# Substitutions in a nanobody against a bacterial glycosyl transferase domain

The target was a bacterial glycosyl transferase family 28 C-terminal domain-containing protein.

Target sequence: MKILVTVGTTRFDSLIKYIDETFADSAIEFTFQIADGKYEPINFPFFTFNSEIDTYYNESDIVVCHAGAGTIYKLLGINKKTIIVPNTERTDNHQLDIADYMGTRGYAITVKDFSLLAEAIRKVTETELISFEKHDFDKTREIMLFSLGELDN

Starting nanobody, numbered sequentially along the chain: QVQLQESGGGLVQAGGSLRLSCTVSGRTSSRRDLGWFRQAAGKGREFVAAMSVGDGSTYHTDSVKGRFTISKDSAKNTMYLQMNSLKPEDTAVYYCAHFFRTELGGVLPPSFNWGQGTQVTVSS

The two are predicted to dock like this:
């Protein structure tokens, strides 16, 4: 089983270190995209940035991503099994809103506590996630209303 | 992090032998290999030989098979490259590396841990 862990453009060292150390003896084949991260994984391959990252998306069975909107929309647009881990080390609240929306709606699995990652990996392989349709206006409206507390969780 | 220190390089006549050593300290991973790469002047680094950290299996590039032998002394945390029947085209800086086998054959990624290198010069 191949899993890409991607953190976007800003490092998420705590996530990278947690997975590298916790899954060292696992049969899972992790690859890390670490941006400007200072933690260098020892147990799994990593890269900082790759213009061909879509190849990694397609070749991976699961993607663990930070809650970047562009990354999430791209992964769900190709029906990729997605685990979203918001980066609480950042001040950008939009990631939390998007992560909560996608998780609550069943489009992805949202994980806020690293200790739940192993369970989330098992669950994402066993669960039929709801397909994310490309209806930009409807999805944008729903995310905006969810962020304002207008939609039921 | 892992630290790798090469030794044993030098000047040797064609047909001669050298043994390179790589002393390994710090953390290694059973998911990685330890091995040798070389870089001739004006060229990129190329794979020479490696040994799996996990199971000790070995493999070589075709041009050195039968001439170079990789081995390990676990008590000394040292990997060796025995180089026999040396040719002038073996002249290069030899680097010890700690790397993933799946990353061979492409651009050498940042996942590689490198030693500082040791010069091998084979004179005709």
């Amino acid at each position: 089983m191949k899993i890409l862990v991607t953190v976007g453009t800003t490092r998420f060292d705590s996530l990278i270190k947690y997975i590298d150390e916790t899954f060292a003896d696992s049969a899972i084949e992790f690859t890390f995209q670490i941006a400007d991260g200072k933690y260098e994984p020892i147990n799994f391959p990593f890269f900082t940035f790759n213009s061909e990252i879509d190849t990694y998306y397609n070749e991976s069975d699961i993607v663990v991503c930070h809650a970047g909107a562009g990354t999430i929309y791209k992964l769900l647009g190709i029906n990729k099994k997605t685990i979203i881990v918001p980066n609480t080390e950042r001040t950008d609240n939009h990631q939390l809103d998007i992560a909560d929306y996608m998780g609550t709606r069943g489009y992805a699995i949202t994980v806020k506590d690293f200790s739940l990652l192993a369970e989330a990996i098992r669950k994402v392989t066993e669960t039929e996630l709801i397909s994310f349709e490309k209806h930009d206006f409807d999805k944008t409206r729903e995310i905006m209303l969810f962020s304002l507390g207008e939609l039921d969780n | 992090q892992v630290q790798l220190q090469e030794s044993g390089g030098g000047l040797v006549q064609a047909g001669g032998s050298l043994r390179l050593s790589c002393t390994v300290s710090g953390r290694t991973s059973s998911r990685r290999d330890l091995g040798w790469f070389r870089q001739a002047a004006g060229k990129g680094r190329e794979f020479v030989a490696a040994m799996s950290v996990g199971d000790g299996s070995t493999y070589h590039t075709d041009s050195v098979k039968g001439r170079f032998t990789i081995s390990k002394d676990s008590a000394k945390n040292t990997m060796y490259l025995q180089m026999n029947s040396l040719k002038p085209e073996d002249t290069a800086v030899y680097y010890c590396a700690h790397f993933f086998r799946t990353e061979l054959g492409g651009v050498l990624p940042p996942s590689f841990n490198w030693g500082q290198g040791t010069q091998v010069t084979v004179s005709s």

All structures and binding outcomes here are computed predictions, with no experimental measurements behind them.

## 1. Ser29→Asn + Arg31→Phe

Put simply, Ser29→Asn + Arg31→Phe was predicted to make the binder stick far less tightly. In the binder's CDR1 loop, Ser29 had touched target Ile42 and hydrogen-bonded to Asn43. Arg31 had hydrogen-bonded to the backbone of target Ala24 and Ser26 while resting against Asn43 and Phe44. The variant could not be placed reliably. A phenyl ring cannot donate arginine's hydrogen bonds, although either substitution might have been responsible. The starting nanobody remained the working design.

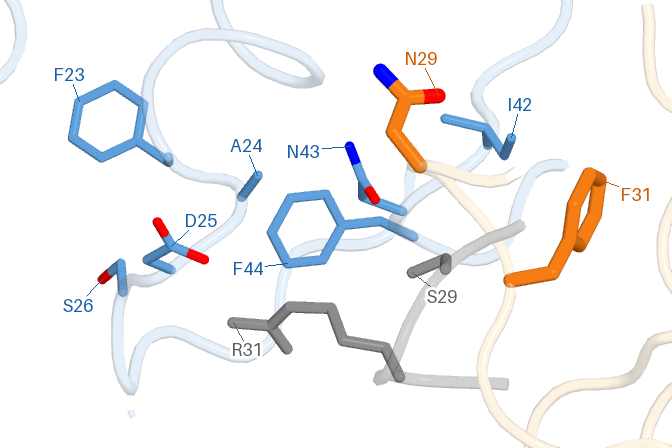
Ser29→Asn + Arg31→Phe overlaid on the earlier pose near target Ala24, Ser26 and Asn43, with old side chains gray, new ones orange and target residues blue. Here and below, any dashes link polar atoms that lie close in one sampled model; some don't hold up in repeat predictions, and the text doesn't count them.

## 2. Ser29→Ala + Phe100→Ser

Relative to the working design, Ser29→Ala + Phe100→Ser made the predicted interaction far weaker. Alanine lacks the hydroxyl of Ser29, and serine is too small to replace the CDR3 ring that had lain against target Asn43, Phe44 and Pro45. Either loss could explain why no dependable complex emerged.

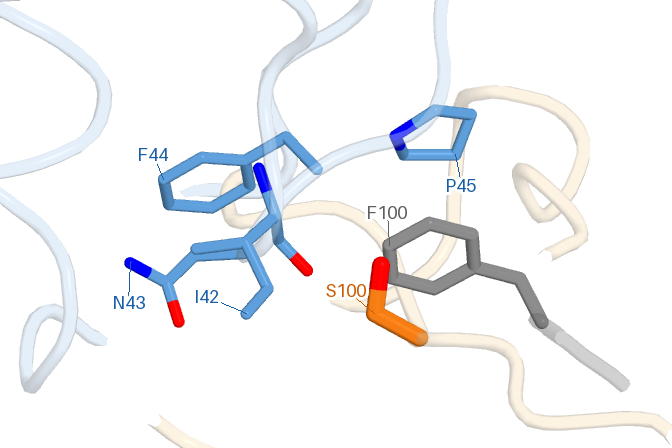
Phe100→Ser overlaid on the earlier pose beside target Asn43, Phe44 and Pro45.

## 3. Arg32→Pro

Benchmarked against the working design, the Arg32→Pro variant ranked far lower for predicted binding. Arg32, in CDR1, had lain against target Ile42 and hydrogen-bonded to the backbone of Pro41 and Ile42. Proline has no hydrogen-bond donor and restricts the loop's shape, which may be why the variant's position was left uncertain.

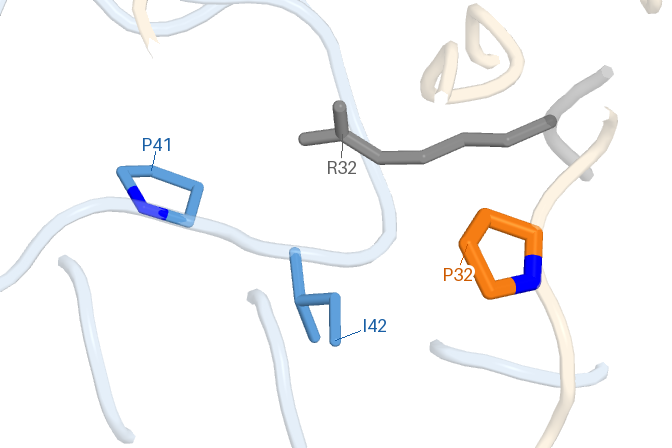
Arg32→Pro overlaid on the earlier pose beside target Pro41 and Ile42.

## 4. Thr102→Ser + Pro110→Glu

Thr102→Ser + Pro110→Glu was predicted to make the binder stick more tightly, and the pair entered the working design. In CDR3, Pro110 had rested on target Phe46. Glu110 instead lay against Phe47 and Thr48, hydrogen-bonding to both the backbone and side chain of Thr48. Binder residue 102 lost a faint contact with target Pro45, while binder Arg31 gained a bond to the Asn43 backbone. Glutamate's new bonds offered a plausible explanation, but neither substitution was tested alone.

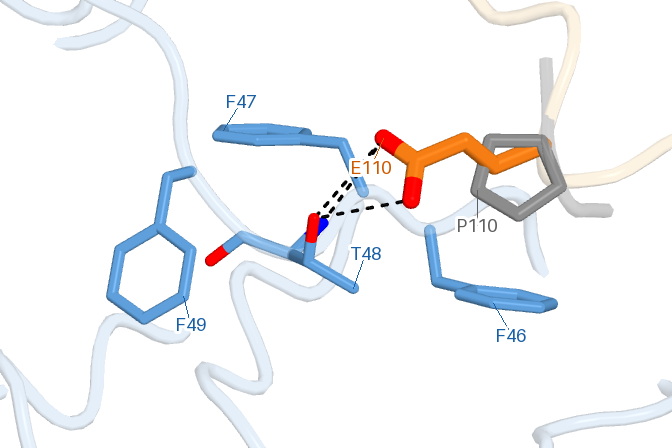
Pro110→Glu beside target Phe46, Phe47 and Thr48.

## 5. Glu110→Thr + Ser111→Met

Compared with the new working design, Glu110→Thr + Ser111→Met made the modelled interaction far weaker, with no trustworthy binding arrangement. Binder Ser111 had touched target Phe46 and hydrogen-bonded to its backbone. Bulkier methionine may have disturbed that close fit, or threonine may have been too short to reach target Thr48.

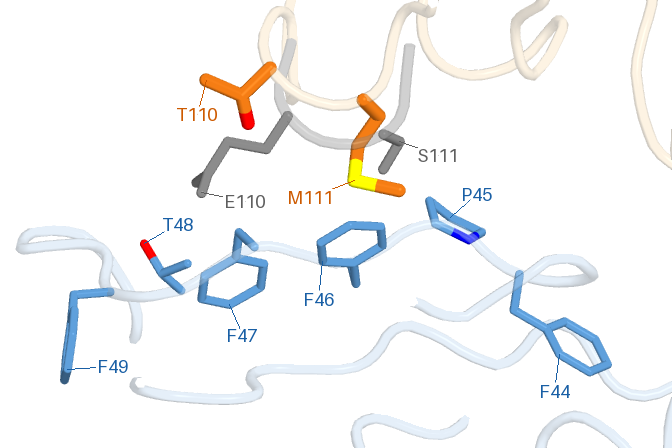
Glu110→Thr + Ser111→Met beside target Phe46, Phe47 and Thr48.

## 6. Arg27→Asn + Glu110→Asp

The Arg27→Asn + Glu110→Asp variant ranked far below the working design for predicted binding. In CDR1, Asn27 only grazed target Ile42, against which arginine had packed. Asp110 kept the hydrogen bonds to target Thr48 and the contact with Phe47, but no longer packed against Thr48. The binder shifted: its Arg31 lost the Asn43 backbone bond, and its Arg32 stopped packing against Ile42. Both new side chains were shorter, so preserving the Thr48 bonds may have come at the cost of fit elsewhere.

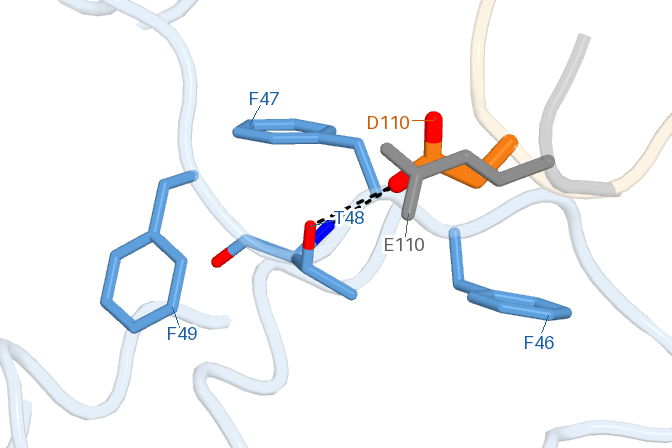
Glu110→Asp beside target Phe47 and Thr48.

## 7. Glu103→Asn + Leu108→Thr

In short, Glu103→Asn + Leu108→Thr was expected to tighten binding, and both CDR3 substitutions were carried forward. Leu108 had touched target Phe47 and the helix residue Tyr56, whereas Thr108 settled against Pro45, Phe46 and Phe47. Asn103 gave up glutamate's contact with Pro45, and binder Arg31 lost its Asn43 backbone bond. The smaller threonine may have fitted this target loop more snugly, though the credit belonged to the pair.

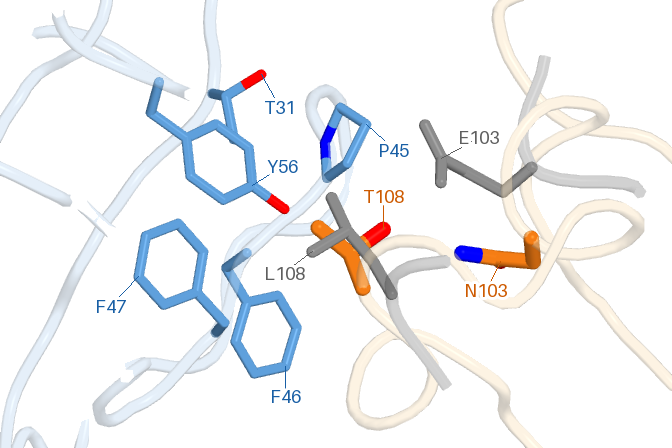
Glu103→Asn + Leu108→Thr near target Pro45, Phe46, Phe47 and Tyr56.

## 8. Asp33→Leu

Relative to the updated working design, Asp33→Leu made the predicted interaction weaker. Neither side chain at this CDR1 position held a lasting contact with the target, yet His98 in the binder's CDR3 lost its packing against target Ile42. The effect was probably indirect, with aspartate perhaps helping to position the binding loops.

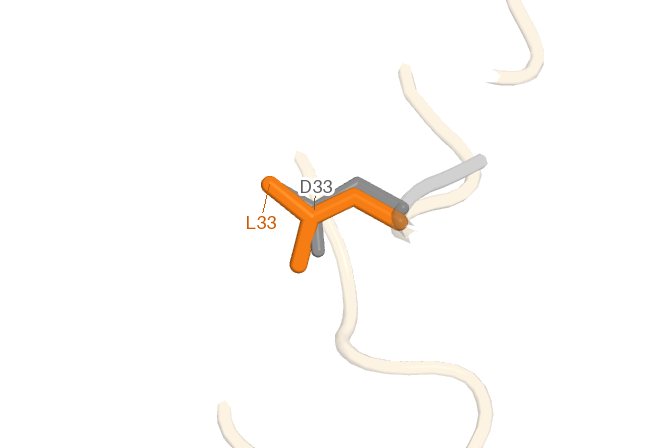
Asp33→Leu, with no target residue close enough to be drawn.

## 9. Thr28→Val + Arg31→Tyr

Against the working design, the Thr28→Val + Arg31→Tyr variant ranked far lower for computed binding and had no well-defined placement. Binder Thr28 had only brushed target Ile42, and valine is similar in size. Arg31 was the likelier, though unproven, cause: tyrosine's rigid ring and hydroxyl are a poor substitute for a flexible arginine bridging the backbone of target Ala24 and Ser26.

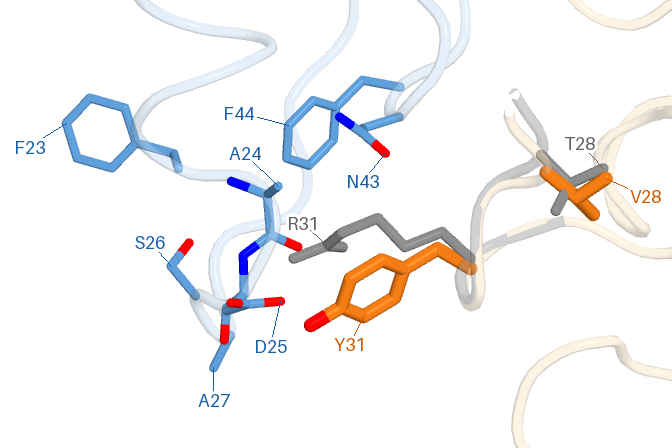
Thr28→Val + Arg31→Tyr overlaid on the earlier pose near target Ala24, Ser26 and Phe44.

## 10. Phe100→Ile + Glu110→Leu

Phe100→Ile + Glu110→Leu was predicted to make the binder stick far less tightly, and the modelled complex was unreliable. Isoleucine kept position 100 hydrophobic but offered no flat ring to target Phe44 and Pro45. Leucine's side chain could not reproduce glutamate's hydrogen bonds to target Thr48. The two effects could not be separated.

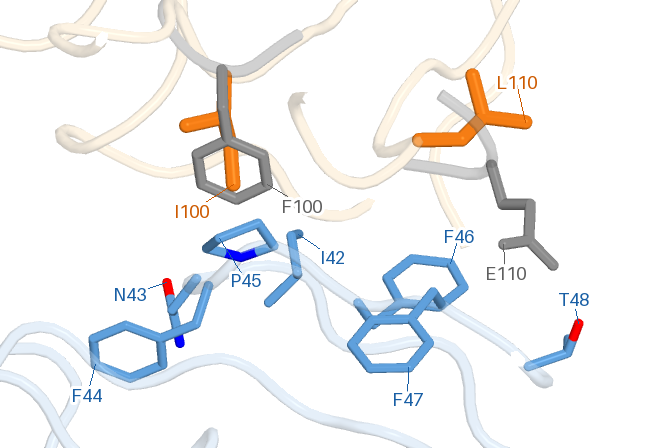
Phe100→Ile + Glu110→Leu along target residues Ile42 to Thr48.

## 11. Arg31→Leu

Relative to the working design, Arg31→Leu made the predicted interaction far weaker and left the docking in doubt. Leucine could in principle pack against target Phe44, but could not bond to the backbone of Ala24 and Ser26. This single substitution isolated position 31 and, in keeping with the phenylalanine and tyrosine variants, suggested that arginine's reach and hydrogen-bond donors mattered.

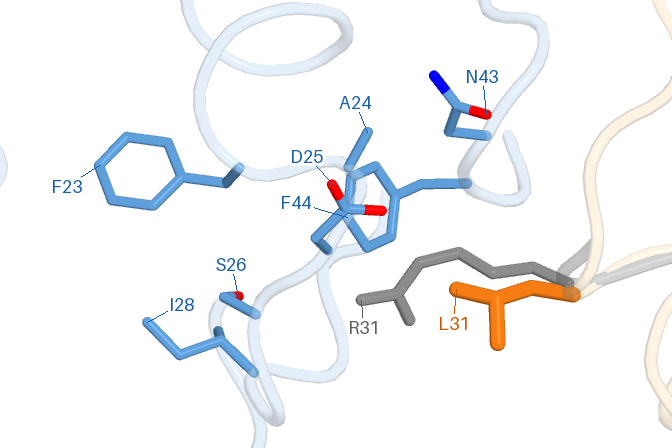
Arg31→Leu overlaid on the earlier pose near target Ala24, Ser26, Asn43 and Phe44.

## 12. Phe112→Ile

Benchmarked against the working design, the Phe112→Ile variant ranked higher for predicted binding and replaced it. This CDR3 position made no persistent target contact before or after, so the contacts did not explain the gain. Isoleucine may have helped to shape the loop beside binder Glu110 and Ser111.

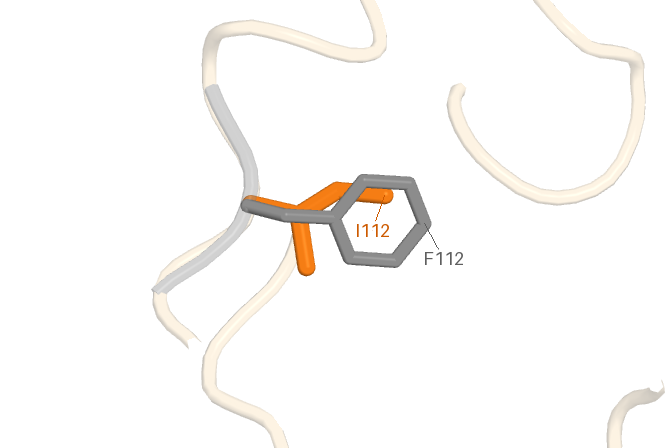
Phe112→Ile, with no target residue close enough to be drawn.

## 13. Ser29→Gly + Ser102→Tyr

Put simply, Ser29→Gly + Ser102→Tyr was expected to loosen the binder's hold greatly, and no convincing complex formed. Glycine removed the side chain at target Ile42 and Asn43 and may have made CDR1 more flexible. Tyrosine added bulk where binder Ser102 had only skimmed target Pro45. Either might have done the damage.

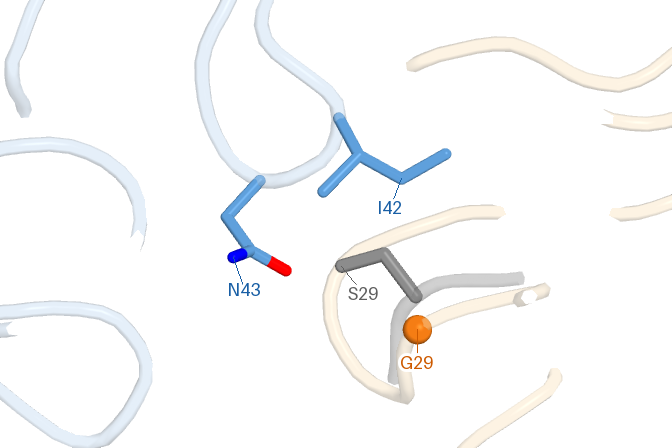
Ser29→Gly overlaid on the earlier pose beside target Ile42 and Asn43.

## 14. Ser29→Gly + Arg32→Ile

Compared with the working design, Ser29→Gly + Arg32→Ile made the computed interaction far weaker. Gly29 lost the hydrogen bond to target Asn43, and Ile32 lost those to the Pro41 and Ile42 backbone, leaving both with only glancing contacts. Binder His98 also came away from Ile42. New packing between binder Ser111 and target Pro45 apparently could not compensate.

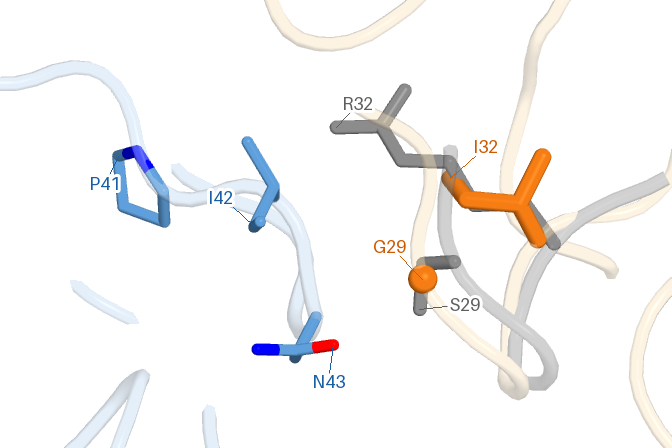
Ser29→Gly + Arg32→Ile beside target Pro41, Ile42 and Asn43.

## 15. Arg32→Asp

The Arg32→Asp variant ranked far below the working design for predicted binding and could not be positioned with confidence. Aspartate is short and negatively charged, a poor partner for the backbone carbonyls of target Pro41 and Ile42. Like proline and isoleucine, it lacked the donors that arginine presumably supplied there.

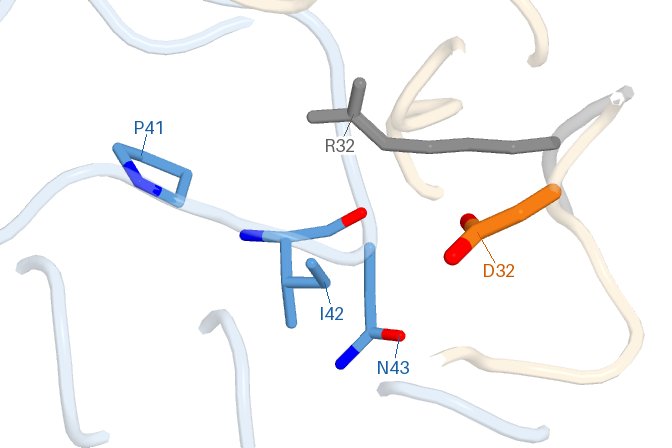
Arg32→Asp overlaid on the earlier pose beside target Pro41, Ile42 and Asn43.

## The resulting design

The best design carried Thr102→Ser + Glu103→Asn + Leu108→Thr + Pro110→Glu + Phe112→Ile, all in CDR3. Its predicted binding was far better than that of the starting nanobody, and its interface was modelled with confidence. In this model, binder Arg31 also bonded to the backbone of target Ile28 and Asn43.

Final sequence: QVQLQESGGGLVQAGGSLRLSCTVSGRTSSRRDLGWFRQAAGKGREFVAAMSVGDGSTYHTDSVKGRFTISKDSAKNTMYLQMNSLKPEDTAVYYCAHFFRSNLGGVTPESINWGQGTQVTVSS

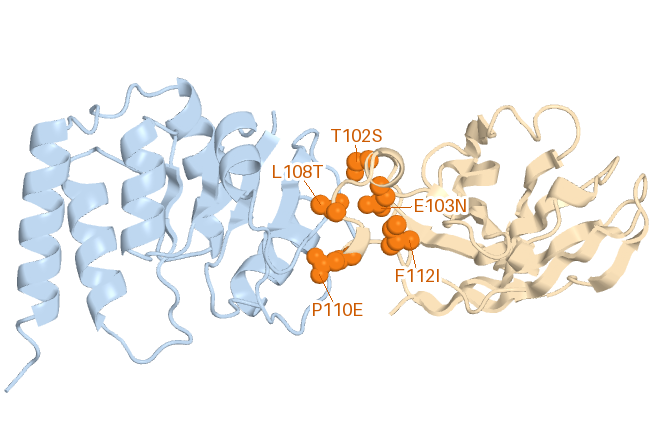
The final complex, with the target pale blue, the binder pale orange and the substituted side chains as orange spheres.

## What this target wants from a binder

The predictions favored a binder that followed the target loop from Pro41 to Thr48, combining hydrogen bonds to its backbone with packing against its nonpolar side chains.

The clearest preferences were for long hydrogen-bond donors in the binder: Arg31 toward target Ala24 and Ser26, and Arg32 toward Pro41 and Ile42. Paired substitutions gave less direct support for a small hydroxyl at Ser29, an aromatic ring at Phe100, a compact Thr108, a long hydrogen-bond acceptor at Glu110 and a small Ser111. Binder Arg27 and His98 completed the packing around target Ile42. Away from direct contact, the models preferred Asp33 to leucine and Ile112 to phenylalanine.

The predictions argued against hydrophobic replacements for Arg31 or Arg32, an acidic residue at 32 and, more tentatively, losing the hydroxyl at 29, the ring at 100 or the reach and charge of Glu110.